The site on this bacterial OmpA-like domain-containing protein poses a problem of mixed chemistry. Phenylalanines, alanines and glycines offer a largely nonpolar surface, but acidic and basic side chains lie alongside them, and a binder has to accommodate both. The starting point here was a helical minibinder of 65 residues.

Target sequence: MLRRALQQMVFFDYDMSEIRDDAASALRAKVDILRASPKVQLRIEGHADERGSTEYNLALGNRRAVAVRDFLTGFGLSESRFSVVSFGEERPLESGSDESAWSRNRRGQFVITAGANAINPGN

Starting binder: MSLFKKMKRLFQRIEKAGNMSPEDKEEFKALLREYKRLVKNGELSRNRAFTAKYIFKYYYKKYLQ

This is the structural model for those sequences.
Amino acid sequence: MLRRALQQMVFFDYDMSEIRDDAASALRAKVDILRASPKVQLRIEGHADERGSTEYNLALGNRRAVAVRDFLTGFGLSESRFSVVSFGEERPLESGSDESAWSRNRRGQFVITAGANAINPGN
Amino acid sequence: MSLFKKMKRLFQRIEKAGNMSPEDKEEFKALLREYKRLVKNGELSRNRAFTAKYIFKYYYKKYLQ
């Protein structure tokens, strides 16, 4: 349950890197767990759907990952606990050239890179 | 000290204490005024403006509502 909460993906609207309200709620839940779990480190992976150039989508994915990191650190978590990477359009979660696939591909993913055995519940 | 640094410090203190003291309430209001000025002057990116707004709303609802 706690690991699933830390790894819960967040999603973005087309061509945007703004944090949506549903994404903000998911990220807020991670803040509580991360405060209780000081050894945990995350990699934030930004992604885009296929529309646009590879270079544009790489930059968009990076802006998404940075926006997520900035949100989490805004609650006081150290930046050193997070790394960011963009895969642009190159790692689709779902195949397809329609909104059902695109909406799932416009995302931030989370990988626990340290402290997976020391995850504690937040208050 | 930047707005975000001040916000991080205030909200860490509030979380540790589990309440918002009268001094914390005054600092919250001062930071909110600073936030509004920065937004009006275009000095915050869209994501930073959203993030700060979300955090202010969260703590207002939790401790001042």

All structures and effects described here came from computation, and none was measured in an experiment.

In the starting model, binder helix 3 laid F50, T51, Y54, I55, Y58 and Y59 across a patch formed by target I19, A24, F71, G74 and F75. Helix 1 reached target R35 and the stretch from T73 to G76. Each trial was made on the best design so far, the incumbent, and compared with it.

## Trial 1: N47W and Y59V

With N47W and Y59V in helix 3, predicted binding was much weaker. N47 had hydrogen-bonded to target S17 and the backbone of I19, while Y59 lay against target F75. The variant had no reliable pose, so crowding by tryptophan and lost aromatic packing are both only possible explanations.

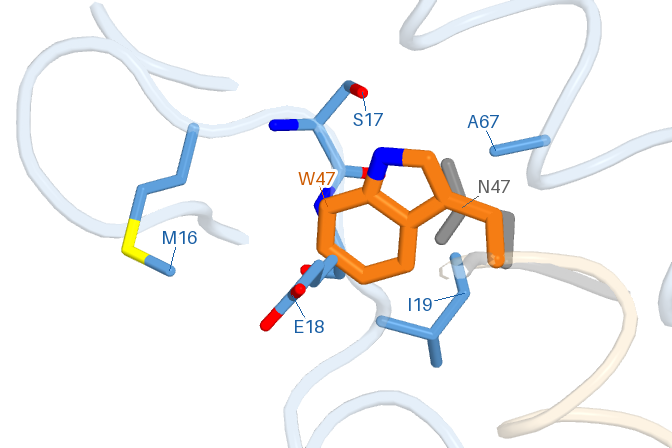
N47W overlaid on the earlier pose near target S17, I19 and A67, with the old side chain gray, the new one orange and target residues blue. Here and below, any dashes link polar atoms that lie close in one sampled model; the discussion ignores those that don't recur across predictions.

## Trial 2: N47Y and R48D

Pairing N47Y with R48D brought a large predicted loss, and the binder could not be placed with confidence. Tyrosine may have been too bulky beside the target's S17 loop. R48 had grazed target D70, so aspartate there could also have set two negative charges together.

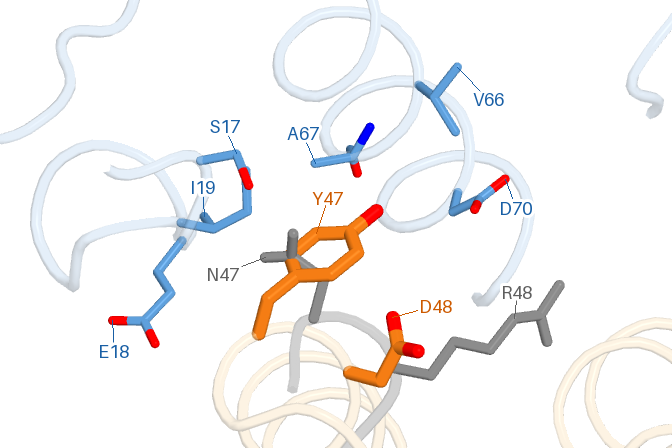
N47Y and R48D with target S17, I19, A67 and D70.

## Trial 3: F50M and T51G

Predicted affinity fell sharply with F50M and T51G. F50 had rested on target I19 and A24, and T51 on target F71, but no dependable pose remained. The edits probably removed useful packing surface, and glycine may also have loosened helix 3.

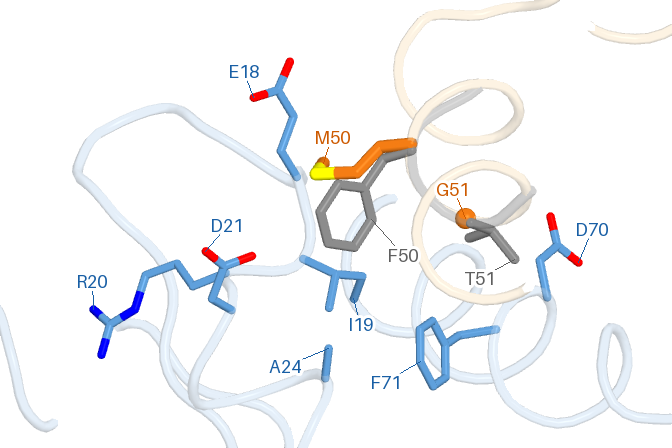
F50M and T51G overlaid on the earlier pose near target I19, A24 and F71.

## Trial 4: N47S and T51I

N47S with T51I gave a large predicted gain, and this became the incumbent. Serine gave up the asparagine's hydrogen bonds and only brushed the target, and binder K8 lost contact with target G74. However, where threonine had met F71, isoleucine reached target I19, A67, D70 and F71. Fuller hydrophobic packing is the likely explanation, although neither edit was tested alone.

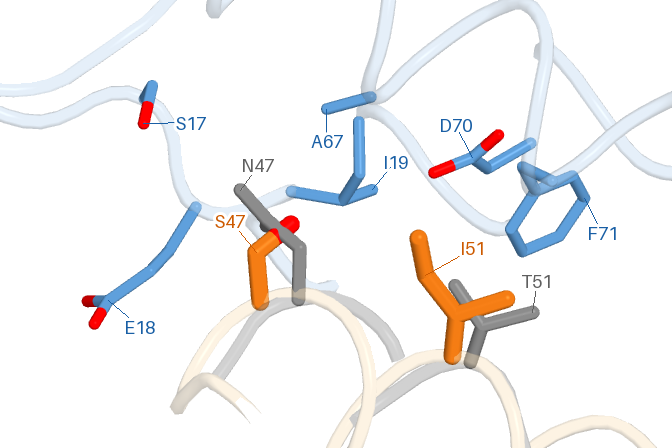
N47S and T51I with target S17, I19, A67, D70 and F71.

## Trial 5: F4L, K8S and I14V

Predicted binding improved with F4L, K8S and I14V in helix 1, and all were carried forward. L4 settled against target D70, which phenylalanine had hardly reached. S8 exchanged lysine's packing on target T73 and G76 for a hydrogen bond to the T73 backbone. Position 14 made no lasting contact either way. The smaller side chains may have seated the helix more snugly.

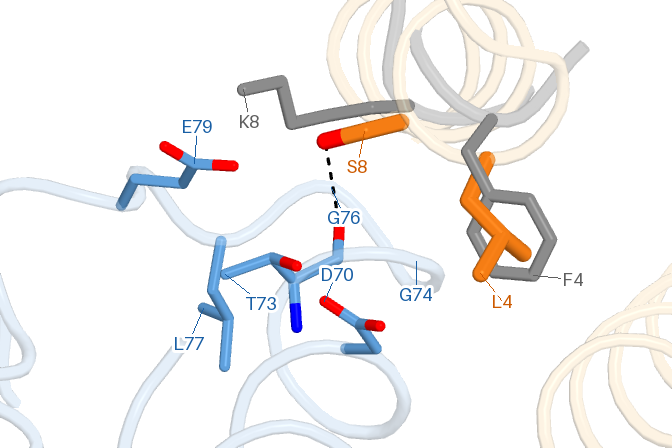
K8S and F4L with target D70, T73 and G76.

## Trial 6: S8T and I55E

S8T and I55E were predicted to destabilize the complex severely, leaving its geometry uncertain. S8 had bonded to the target backbone, and I55 had covered target G74 and F75. Threonine keeps a hydroxyl, so suspicion falls mainly on glutamate, whose charge is costly to bury against a nonpolar surface.

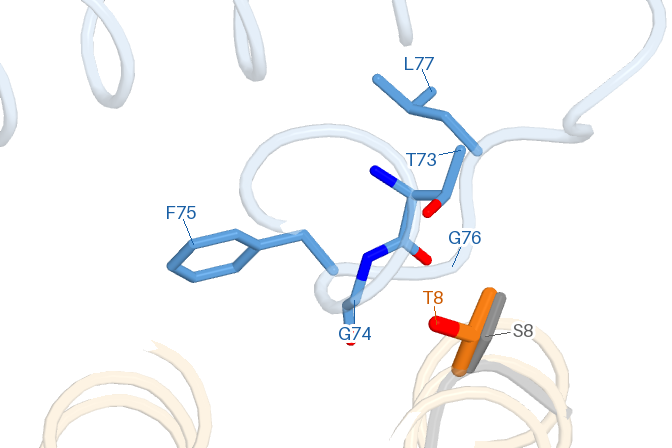
S8T overlaid on the earlier pose near target T73, G74 and G76.

## Trial 7: Q12L and R46Q

After Q12L and R46Q, predicted binding was greatly reduced. Leucine in helix 1 lay on target G76 as glutamine had. Q46 in helix 3 still touched target E18 but could not retain arginine's salt bridge. That missing charge pair is the clearest candidate, though leucine may have contributed.

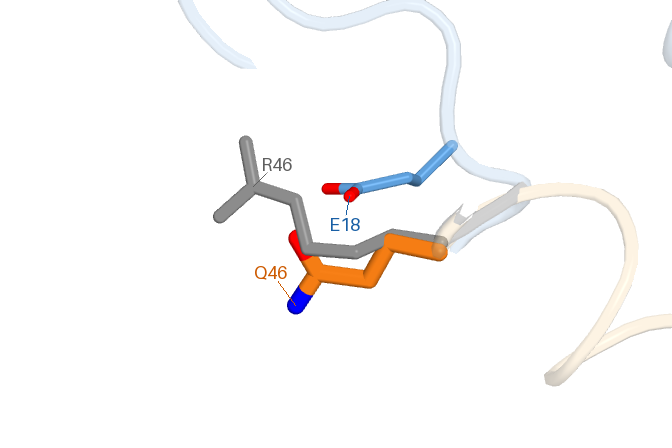
R46Q beside target E18.

## Trial 8: F11Y and E15R

The helix 1 edits F11Y and E15R produced a large predicted loss. Y11 turned a glancing contact into packing on target F75 and a hydrogen bond to R28, and binder Q12 bonded to the target G76 backbone. But R15 replaced a salt bridge to target R35 with a like-charge pairing, and binder K62 came near target R28. Repulsion plausibly outweighed the new contacts.

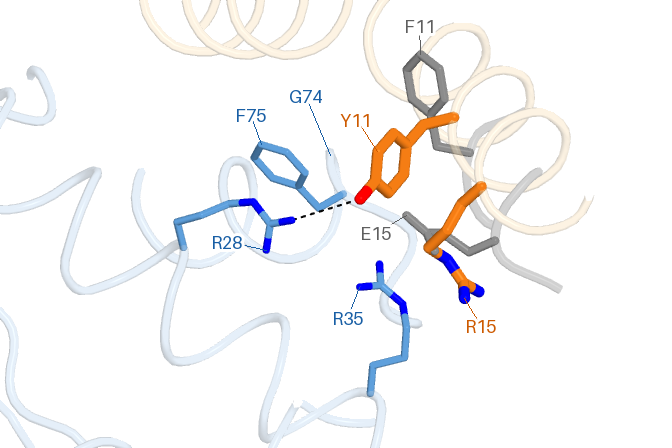
E15R and F11Y with target R28, R35 and F75.

## Trial 9: Q12N and K62R

Predicted affinity rose with Q12N and K62R, making this the new incumbent. N12 kept glutamine's packing on target G76. Near the end of helix 3, lysine had made no steady contact, whereas R62 sat close to target R28, another positive charge. These contacts do not explain the gain.

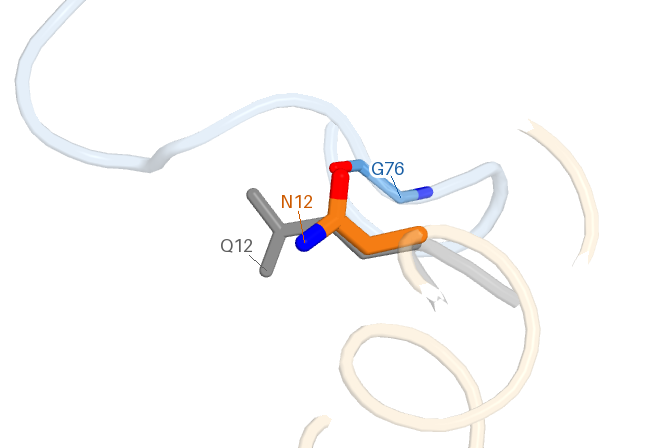
Q12N beside target G76.

## Trial 10: K5I and M7Q

K5I and M7Q made predicted binding much weaker. Q7 packed on target G74 and bonded to its backbone, where methionine had only skimmed it. Meanwhile, position 5 lost its faint contact with target E79, and binder L4 and N12 came off target D70 and G76. The new bond may have come at the expense of the overall fit of helix 1.

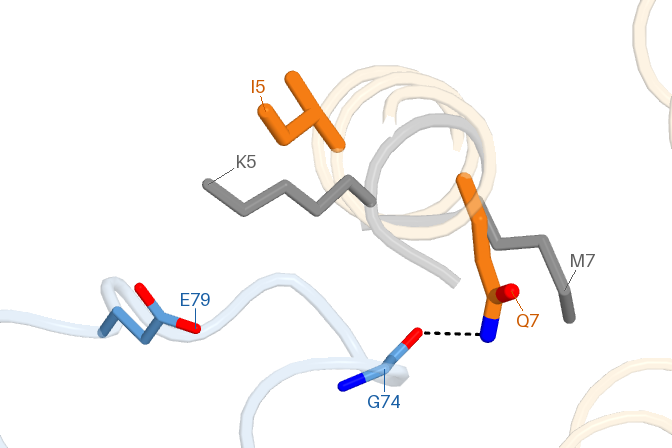
M7Q and K5I with target G74 and E79.

## Trial 11: F11Y and E15R

F11Y and E15R were tried on the newer incumbent, and predicted affinity again fell steeply. Y11 packed on target F75, and binder S8 and N12 gained bonds to the target G76 backbone, while binder S47 and Y59 lost packing. As in trial 8, R15 faced target R35 in place of a salt bridge, which points toward the charge reversal without isolating it.

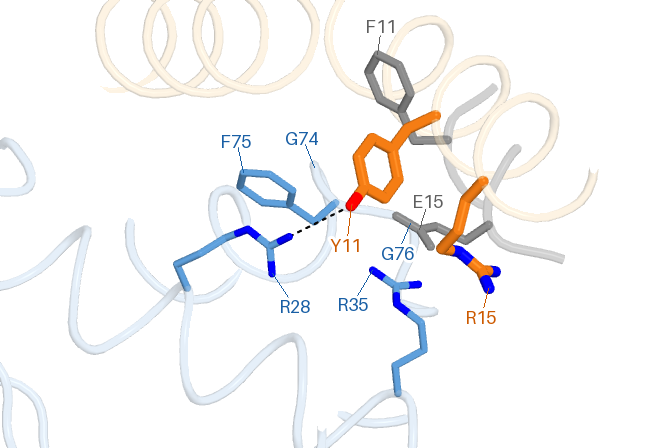
F11Y and E15R with target R28, R35, F75 and G76.

## Trial 12: Y54E, Y58R and Y59R

Together, Y54E, Y58R and Y59R caused a large predicted loss, with no trustworthy pose. These helix 3 tyrosines had all lain against target F75, with Y54 also covering A24 and F71, and Y58 hydrogen-bonding to R28. Charged replacements probably suited the nonpolar patch poorly, and R58 may have repelled target R28.

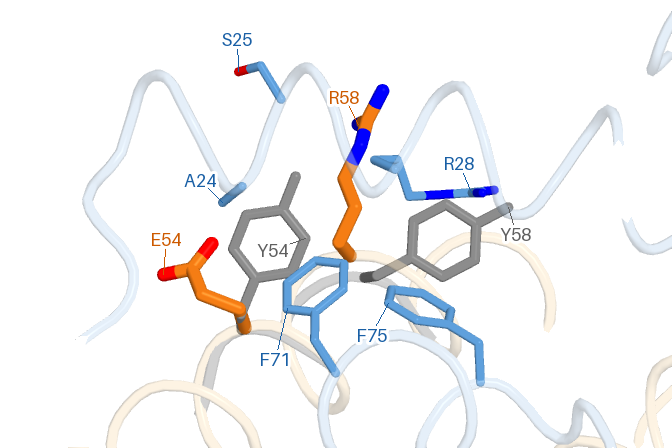
Y54E and Y58R overlaid on the earlier pose near target A24, R28, F71 and F75.

## Trial 13: S8T and E15W

S8T with E15W reduced predicted binding. T8 kept the bond to target T73 and added packing, which supports suspecting I55E in trial 6. W15 lay against target R35 without a salt bridge. Binder Y59 gained hydrogen bonds to target R35 and the F75 backbone, apparently too little compensation.

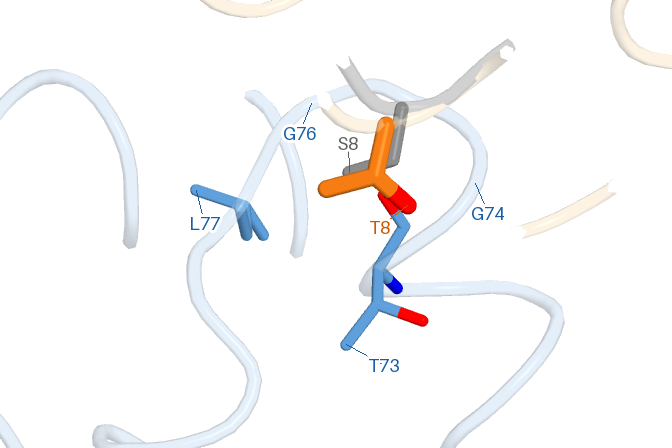
S8T with target T73, G74 and G76.

## Trial 14: F50W and I55K

F50W and I55K were predicted to destabilize the complex greatly, and no convincing pose emerged. Tryptophan may have overfilled the space by target I19 and A24. Lysine, like glutamate earlier, put a charge where isoleucine had covered target G74 and F75, suggesting that neither sign suits this spot.

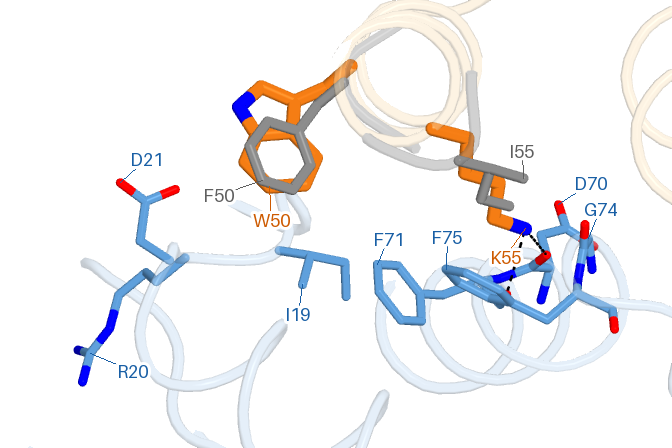
I55K and F50W with target I19, F71, G74 and F75.

## Trial 15: K5Q and E15T

Predicted binding was weaker with K5Q and E15T. Q5 grazed target E79 much as lysine had. T15 hydrogen-bonded to target R35, and binder Y59 gained the same bonds as in trial 13. A neutral hydrogen bond seems an incomplete substitute for glutamate's salt bridge.

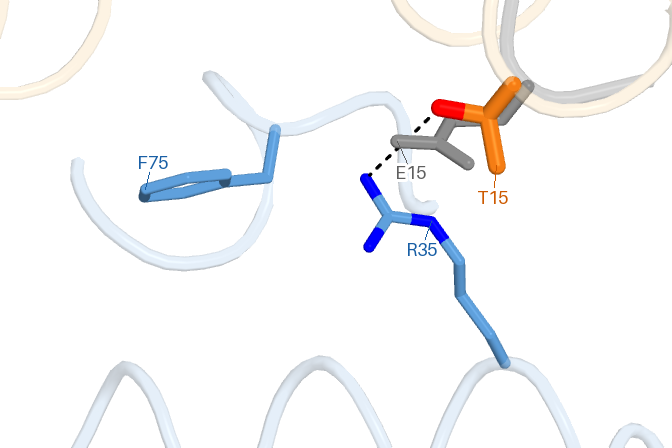
E15T with target R35 and F75.

## Trial 16: E26K, S47N and R48K

The combination of E26K, S47N and R48K gave a predicted loss. Position 26 in helix 2 stayed out of the interface. S47 had by now been resting on target E18, and asparagine added hydrogen bonds to S17 and E18. However, the salt bridge that R48 made with target D70 in the incumbent dwindled to a faint contact with lysine, which may have been the greater cost.

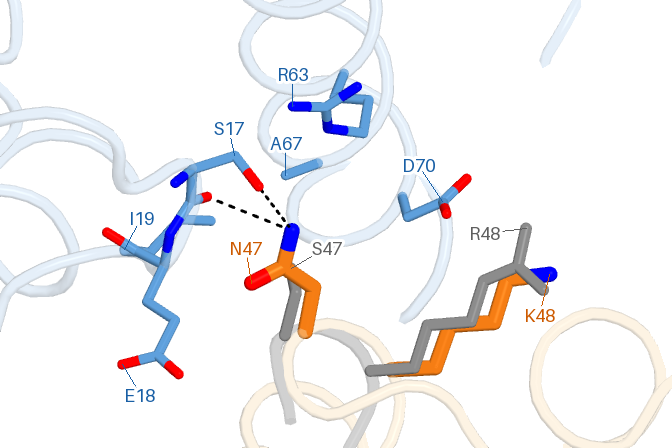
S47N and R48K with target S17, E18 and D70.

## Trial 17: S47T and I55L

With S47T and I55L, predicted binding was essentially unchanged, and the incumbent stayed. Leucine covered target G74 and F75 as isoleucine had, while position 47 shifted from target E18 to A67. Binder L4 and R48 lost their contacts with target D70, I51 left A67, and R62 approached target R35. The contacts do not show why these changes cost so little.

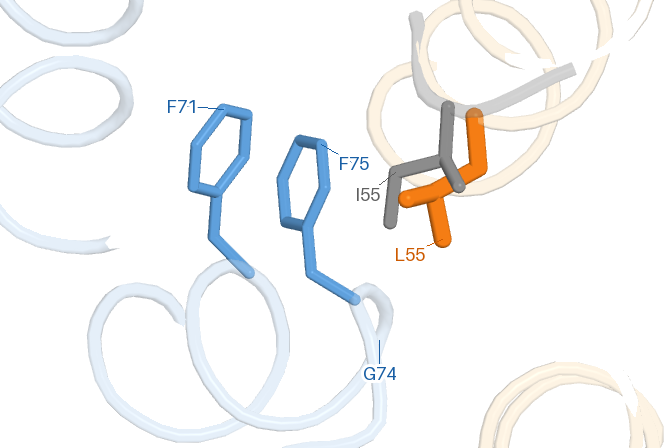
I55L with target F71, G74 and F75.

## The resulting design

The best design came from trial 9. It carried F4L, K8S, Q12N, I14V, N47S, T51I and K62R, with a confidently modelled interface and much stronger predicted binding than the start.

Final binder: MSLLKKMSRLFNRVEKAGNMSPEDKEEFKALLREYKRLVKNGELSRSRAFIAKYIFKYYYKRYLQ

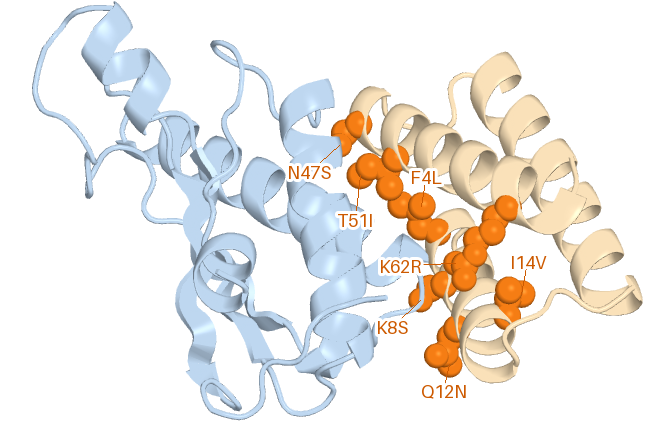
The whole final complex, with the target pale blue, the binder pale orange and side chains that differ from the start as orange spheres.

## What this target wants

The predictions favor a hydrophobic and aromatic face on binder helix 3. F50 and I51 covered target I19 and its neighbors, while Y54, Y58, Y59 and an isoleucine or leucine at 55 gathered around target F75. Small hydroxyl residues suited position 47. On helix 1, the favored set was L4 against target D70, S8 bonding to the T73 backbone, and N12 against G76.

Around that core, the predictions favor complementary charge: binder E15 with target R35, R46 with target E18 and, less certainly, R48 with target D70. Every variant that replaced E15 fared worse, even when it gained hydrogen bonds.

The models argue against charges at 55 or in place of the helix 3 tyrosines at 54, 58 and 59, large aromatics at 47, glycine at 51, and a positive residue at 15. Because edits always came in groups, each of these preferences remains an inference.